Fitting a nanobody to MoaD

The starting design is a 122-residue nanobody that sits against the strands and neighboring loops of MoaD, a bacterial molybdenum cofactor biosynthesis protein. Its framework covers a hydrophobic patch, while its CDR loops reach the residues around it.

Target: MPIDLKCYATLAPLTPGNAGEFPIVDGETVLELAARLAIPHEEIKIVFVNGVTVELDHVLHDGDRVGIFPPVGGG

Starting binder: EVQLVESGGGLVQPGGSLRLSCAASGFTLRYSEHSWVRQAPGKGLEWIGEIDVDGSTDYNPSLKSLVTISRDNSKNTLYLQMNSLRAEDTATYYCTAEVADEYDPDVGLLQWGQGTTVTVSS

Predicted structure:
Amino acid sequence: MPIDLKCYATLAPLTPGNAGEFPIVDGETVLELAARLAIPHEEIKIVFVNGVTVELDHVLHDGDRVGIFPPVGGG
Amino acid sequence: EVQLVESGGGLVQPGGSLRLSCAASGFTLRYSEHSWVRQAPGKGLEWIGEIDVDGSTDYNPSLKSLVTISRDNSKNTLYLQMNSLRAEDTATYYCTAEVADEYDPDVGLLQWGQGTTVTVSS
């Protein structure tokens, strides 16, 4: 049940090596995925799933394209 | 000061084409990854596509046939070419950049422009 995952800007170093076919757990939310990736909740500004912004409680599905963007500016 | 300024928006008829510009100041586009994002009235943000430092592009599959992202490094300007425009393409269009941090140039900080509005109306 893989997704295609990309983390941007300051989050790019947290992108896993298998991001292009990254496994998810049934019913996994964006917030739960971020936790597995060691991305702090406050480091997430925008999440795109299949090109559309979603909330952190969004449930992911096999084949999703997920992009995670950090807040603007240094902080 | 780092800035991104979009321009080129306006009123266009359905089926028309429009090229948006994103002028960068305070940093060099050549060394950054850039994205275009849009927001239709009353809707969430939609990712359009991106251009990497090597000029490679990637697009939202639902928009891929309608849009082209390019960069002119001599003008420090990013472009979004849009063709076959439809009423649902009415939105505010934003460009982004990953700009090297002042204290650690290996860290990319995300910057957004203020947006330019496109209205597609018959």
């Amino acid at each position: 049940m893989p997704i295609d995952l990309k983390c941007y800007a300051t989050l790019a170093p947290l992108t896993p090596g298998n991001a292009g076919e990254f496994p998810i757990v049934d019913g996994e939310t964006v917030l739960e995925l971020a936790a597995r990736l060691a991305i702090p909740h406050e480091e997430i500004k925008i999440v795109f799933v299949n090109g559309v912004t979603v909330e952190l409680d969004h449930v992911l599905h096999d084949g999703d394209r997920v992009g995670i963007f950090p807040p603007v500016g240094g902080g | 000061e780092v800035q991104l300024v979009e321009s080129g928006g306006g009123l266009v008829q359905p089926g028309g084409s429009l090229r948006l510009s994103c002028a960068a100041s305070g940093f060099t586009l050549r060394y950054s990854e850039h994205s275009w994002v849009r927001q239709a009235p009353g809707k969430g943000l939609e990712w359009i596509g991106e251009i990497d430092v090597d000029g490679s592009t990637d697009y939202n599959p639902s928009l891929k046939s309608l849009v082209t992202i390019s960069r002119d490094n001599s003008k420090n300007t990013l472009y979004l070419q849009m063709n076959s425009l439809r009423a649902e393409d009415t939105a505010t269009y934003y460009c982004t950049a990953e700009v090297a941090d002042e204290y650690d140039p290996d860290v990319g900080l995300l910057q957004w422009g203020q947006g330019t509005t496109v209205t597609v109306s018959s």

Numbering is sequential along each chain, not by an antibody scheme. The binder's V37, L45, W47 and W112 cover a patch around target I46 and F48. Acidic residues in CDR1 and CDR2 meet target K6 and R65, and CDR3 lies along target A9, T10 and the C-terminal tail. All structures and effects on binding here come from a structure prediction model, not from measurement.

The first step makes the binder replacements E50->F and D58->Q. E50 forms a salt bridge with target K6 and a hydrogen bond with target Y8, while D58 pairs with target R65. The predicted effect is to weaken binding greatly. No reliable pose emerges, plausibly because two polar anchors change at once.

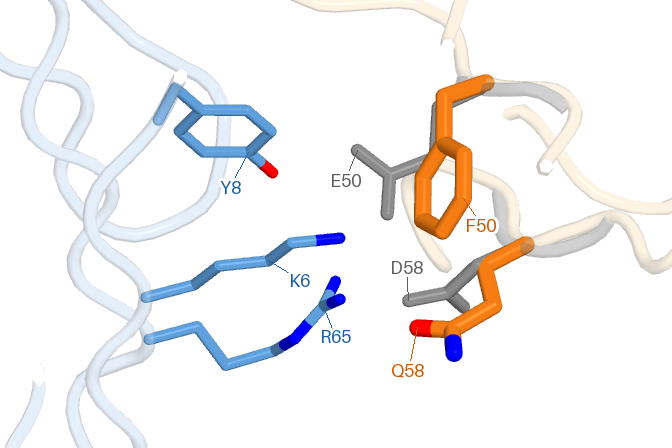
E50->F and D58->Q are laid onto the earlier pose, with old side chains gray, new ones orange, and target K6, Y8 and R65 blue. Only one of the repeated predictions is pictured each time, with dashes for its possible hydrogen bonds; the discussion ignores those that don't recur across predictions.

Next, E50->T shortens that same glutamate, and L109->F enlarges a CDR3 residue resting on target G73. This variant is predicted to bind less favorably than the start. Its placement is uncertain, but threonine may be too short to reach target Y8.

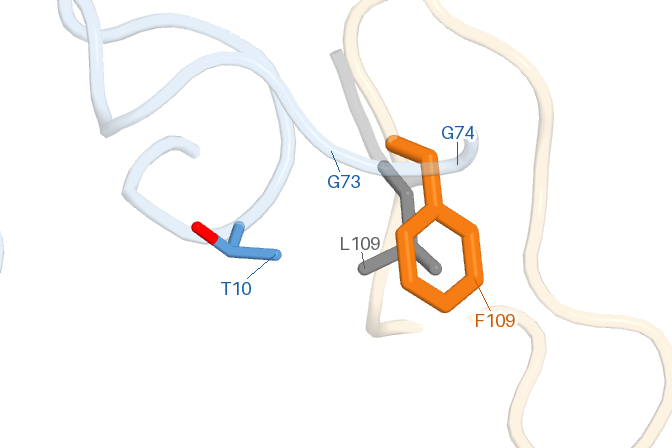
L109->F is shown beside target T10, G73 and G74.

S35->G, E50->I and E98->I follow. S35 grazes target F69, and E98 hydrogen-bonds to the backbone of target A9. Relative to the start, the variant is predicted to bind far worse. The model cannot place it confidently, and a likely problem is that isoleucine side chains cannot make either glutamate's hydrogen bond.

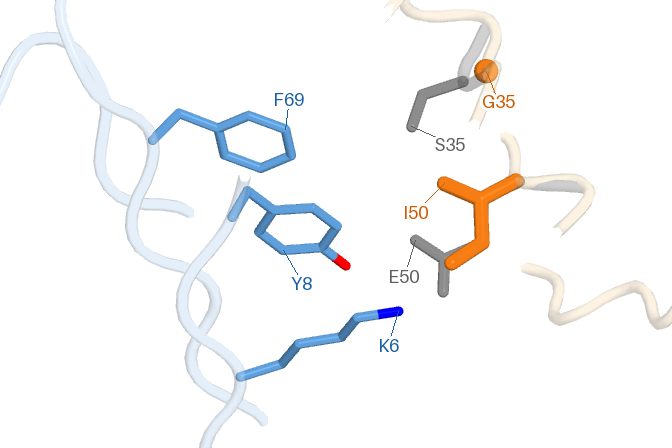
E50->I and S35->G are overlaid on the earlier pose near target K6, Y8 and F69.

Another step combines E33->D, E98->W and Q111->I, at residues that respectively pair with target K6, bond to A9 and brush G73. Computed affinity comes out far behind. There is no dependable pose, though tryptophan may be too bulky beside target A9.

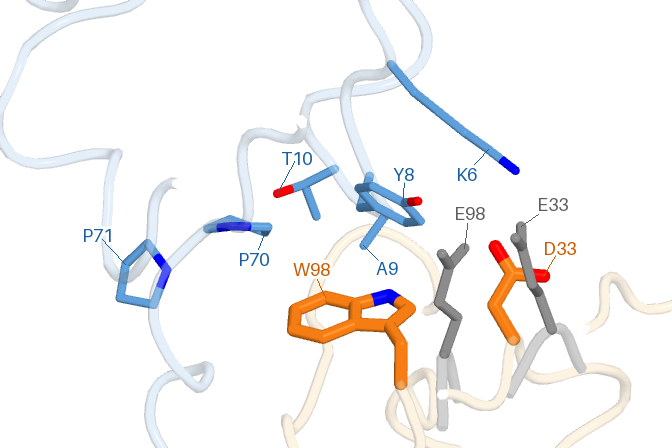
E98->W and E33->D appear with target K6, Y8, A9, T10, P70 and P71.

E33->L and E98->D revisit the partners of target K6 and A9. Per the model, the pair probably boosts affinity, and it becomes the working design. L33 lies against target Y8, D98 keeps the bond to A9, and binder V107 gains contact with target T10. Covering an aromatic ring may be worth more than the old salt bridge, though neither replacement is tested alone.

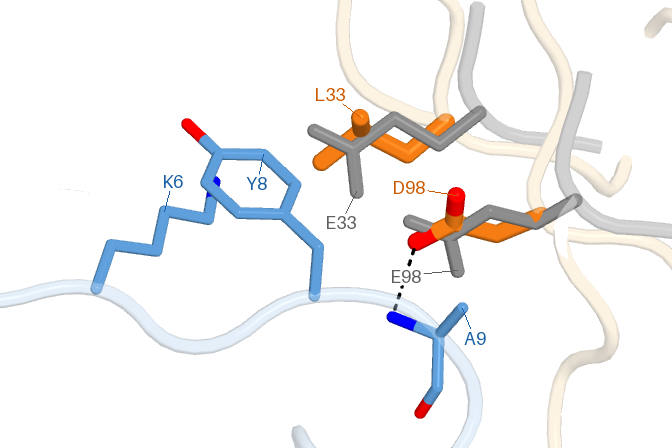
E98->D and E33->L are shown with target K6, Y8 and A9.

D98->E and G108->L alter residues bonded to the backbones of target A9 and T10. They leave predicted binding about as it is and are not kept. Both bonds survive and L108 meets target A9, while binder V107 loses its contact, perhaps an even trade.

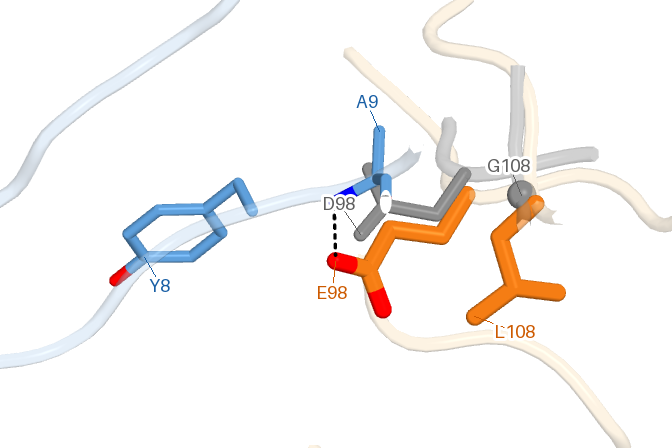
D98->E and G108->L appear beside target Y8 and A9.

In the working design, D52 pairs with target K6, and L109 only skims the target's loops. With D52->S and L109->Y, the simulated complex is far less favorable. Its geometry is unresolved, but losing a charge partner for K6 may contribute.

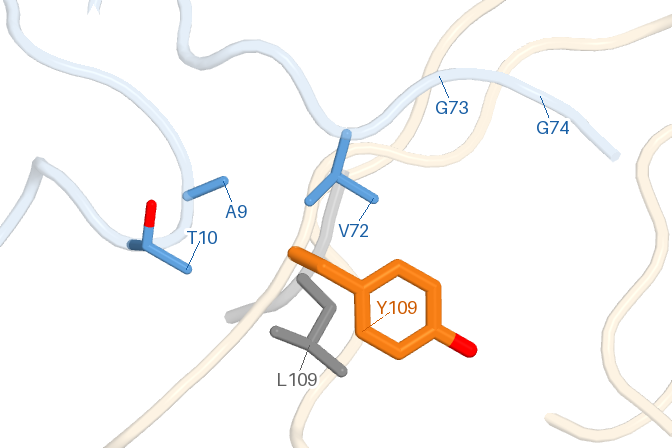
L109->Y is shown among target A9, T10, V72, G73 and G74.

L33->D, S35->M and L109->G change the leucine on target Y8 and two residues in light contact. Relative to the working design, this variant is expected to bind far worse. No clear pose results, though aspartate seems a poor substitute for leucine against a ring.

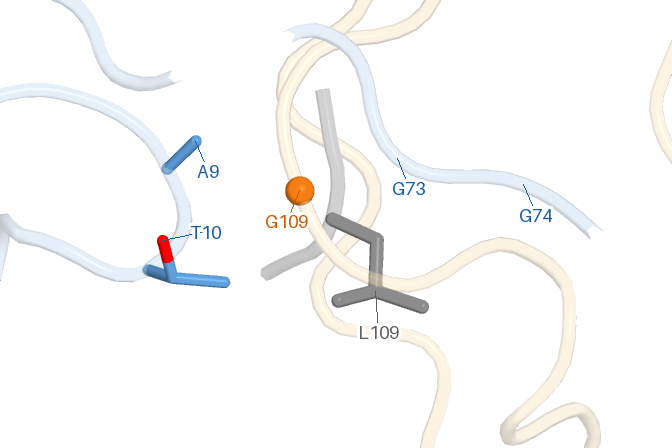
L109->G is drawn with target A9, T10, G73 and G74.

E50->V and L109->V replace the partner of target K6 and Y8 and the leucine skimming the loops. Modelled affinity falls far behind, with no trustworthy placement. As with isoleucine, the missing polar tip at position 50 is a plausible cause.

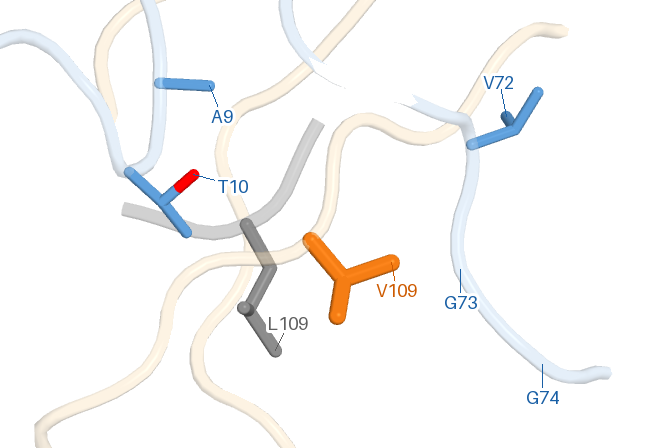
L109->V appears near target A9, T10, V72, G73 and G74.

L29->V and R30->K change CDR1 residues with no lasting target contact. The model suggests that they raise affinity, and both join the working design. Neither new residue holds the target, but binder W47 gains packing against target F69, and binder E50 against target K6. Any effect seems indirect, and the contacts do not explain it.

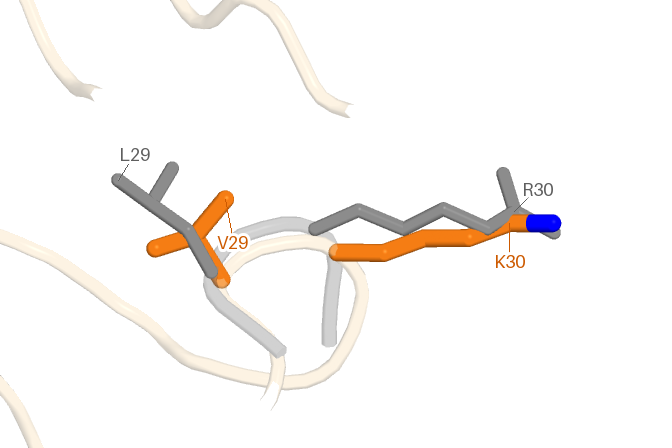
L29->V and R30->K are shown with no target residue close enough to draw.

S35->G and Y59->N replace residues that brush the target, the first at Y8 and F69, the second at R65. Their computed effect is to weaken binding sharply. N59 still grazes R65, but G35 has no steady contact, and binder W47, E50 and L110 each lose some packing. Glycine may leave the neighboring side chains less supported.

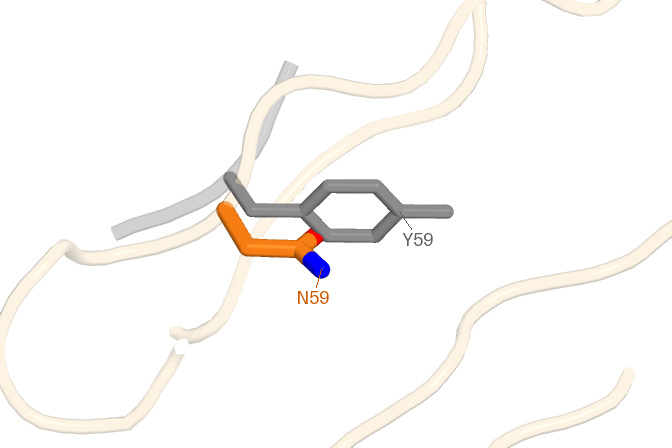
Y59->N is shown with no target residue in drawing range.

S35->N and Y59->F change those same residues, alongside D58->E at the salt bridge to target R65. The variant is predicted to bind more favorably than the working design, and all three are carried forward. N35 packs against target F69, while F59 makes no steady contact. E58 keeps the bridge and also lies along R65, despite approaching the like charge of target D4. Binder W47 shifts its contact from target F69 to R65. Closer packing may explain the shared gain.

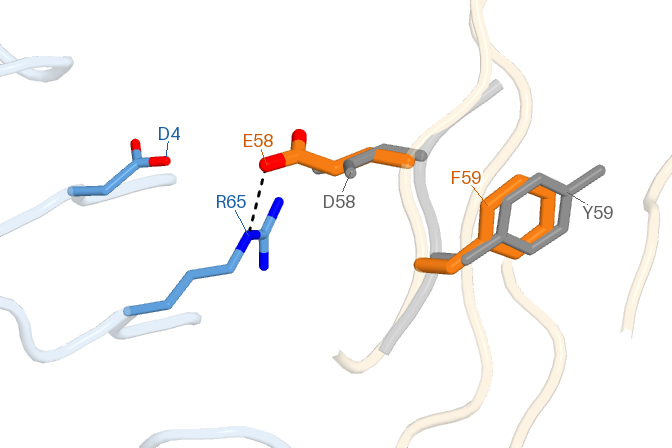
D58->E and Y59->F appear with target D4 and R65.

L33->Y and D98->S alter the contacts with target Y8 and the A9 backbone. Against the working design, predicted binding is far worse. Y33 still covers Y8 and hydrogen-bonds to target K6, but binder D52 loses its bridge to that lysine. S98 touches A9 without bonding to it. Either polar loss could matter.

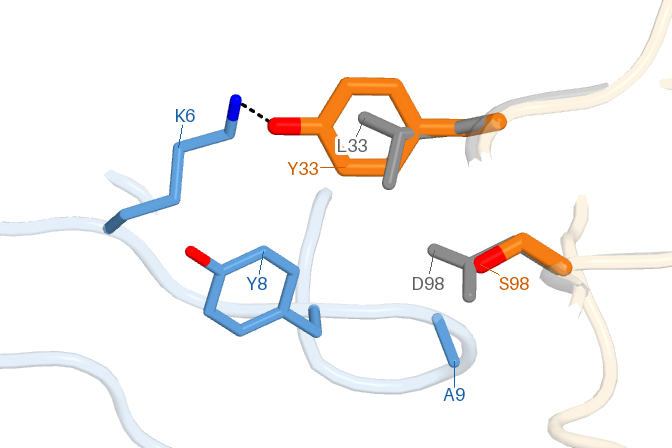
D98->S and L33->Y are drawn with target K6, Y8 and A9.

N35->F and E50->W replace the residues facing target F69, K6 and Y8. Computed affinity trails by a wide margin. The model settles on no convincing pose, perhaps because two large rings crowd an already aromatic site.

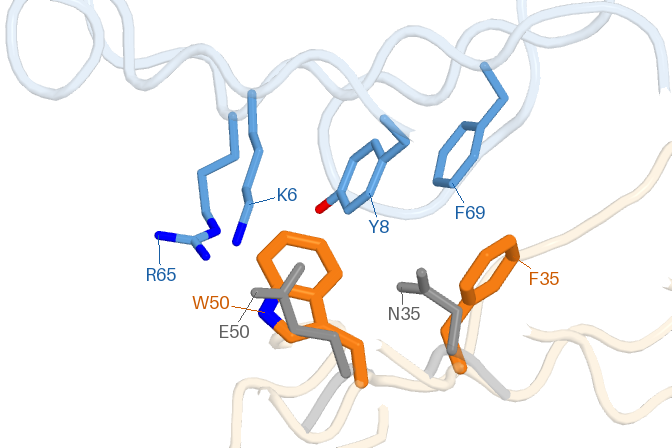
E50->W and N35->F appear among target K6, Y8, R65 and F69.

L33->Y, N35->D and D52->T change partners of target Y8, F69 and K6, respectively. Per the model, they probably lower affinity greatly. The pose is uncertain, but putting a charge beside F69 while taking one from K6 could be costly.

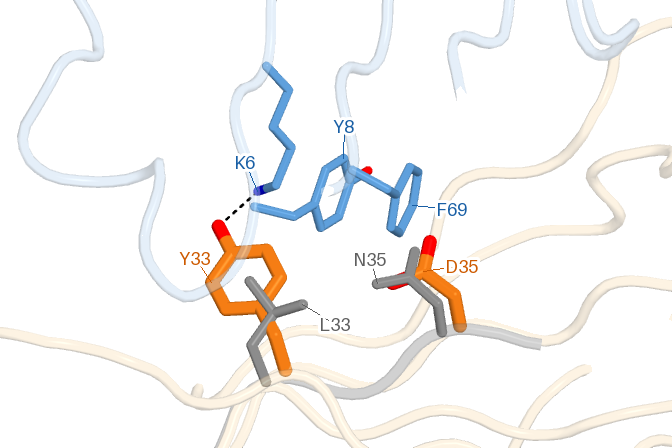
N35->D and L33->Y are shown with target K6, Y8 and F69.

E58->N, L109->Y and L110->N come next. E58 pairs with target R65, L109 skims target A9 and T10, and L110 nestles against target A9, F69 and P70. The replacements greatly weaken predicted binding. Y109 reaches target G73 and G74, but N58 only grazes R65 and N110 loses A9. The lost salt bridge and a polar amide on a hydrophobic surface are both plausible causes.

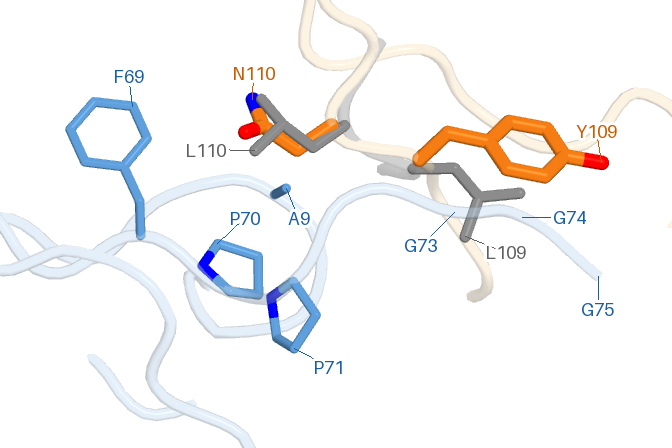
L110->N and L109->Y appear with target A9, F69, P70, G73 and G74.

E50->R reverses the charge facing target K6 and Y8, and G108->K adds a side chain where the backbone bonds to target T10. The variant is expected to bind about as favorably as the working design, which stays unchanged. R50 sits against K6 despite their like charges and still hydrogen-bonds to Y8, while K108 meets target A9. Reach and hydrogen bonding may therefore matter more than charge at position 50, although K108 could be masking a cost.

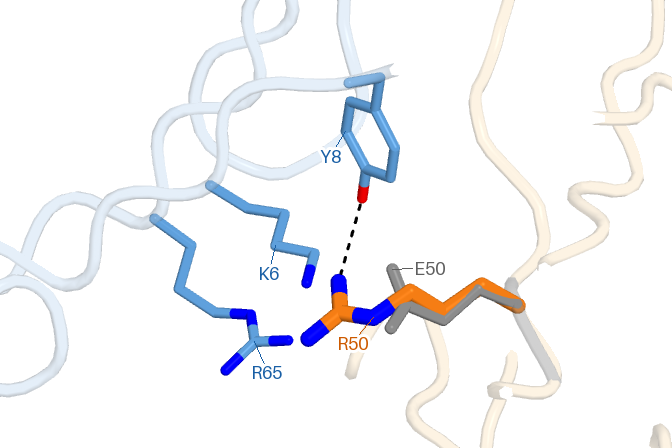
E50->R is shown beside target K6, Y8 and R65.

N35->V and G108->L change the residues at target F69 and T10. Predicted binding is about the same, and neither is kept. V35 contacts target Y8 and F69, and L108 adds target A9, but binder L45 loses a hydrogen bond and E50 some packing. The gains and losses may cancel.

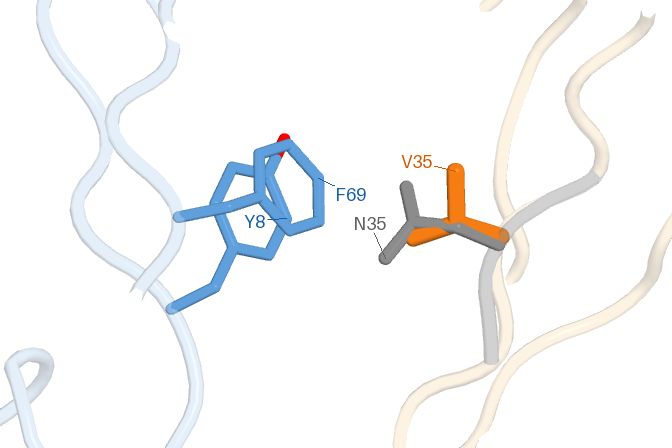
N35->V appears with target Y8 and F69.

N35->W and G108->M act on those same contacts. Modelled affinity comes out far behind, without a reliable pose. Since position 108 accepts leucine and lysine, crowding by tryptophan is the likelier cause.

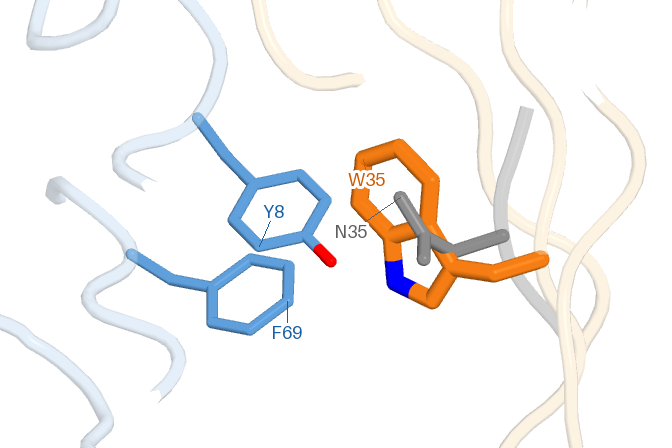
N35->W is drawn beside target Y8 and F69.

The best design overall carries L29->V, R30->K, E33->L, S35->N, D58->E, Y59->F and E98->D. It is predicted to bind far better than the start, with a confidently modelled interface.

Final binder: EVQLVESGGGLVQPGGSLRLSCAASGFTVKYSLHNWVRQAPGKGLEWIGEIDVDGSTEFNPSLKSLVTISRDNSKNTLYLQMNSLRAEDTATYYCTADVADEYDPDVGLLQWGQGTTVTVSS

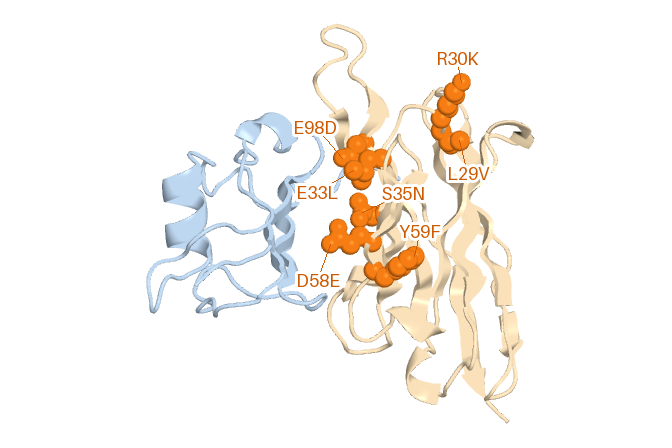
The final complex shows the target in pale blue and the binder in pale orange, with side chains that differ from the start as orange spheres.

The predictions favor a binder with a hydrophobic center and well-placed polar groups around it. Binder V37, L45, W47 and W112, never varied here, cover the patch around target I46 and F48. Leucines suit position 33, against target Y8, and position 110, against target F69 and P70. Position 50 appears to need a long polar side chain that bonds to target Y8. Acidic residues are favored at 52 for target K6, at 58 for target R65, and at 98 for the backbone of target A9. Position 35 suits a modest side chain such as asparagine or valine, while 108 bonds through its backbone and is more permissive.

The predictions disfavor hydrophobic or short residues at 50, aspartate or tyrosine at 33, and glycine, aspartate or bulky residues at 35. They also disfavor giving up the acids at 52, 58 and 98. Because every step combines replacements, these preferences remain inferences from the whole series.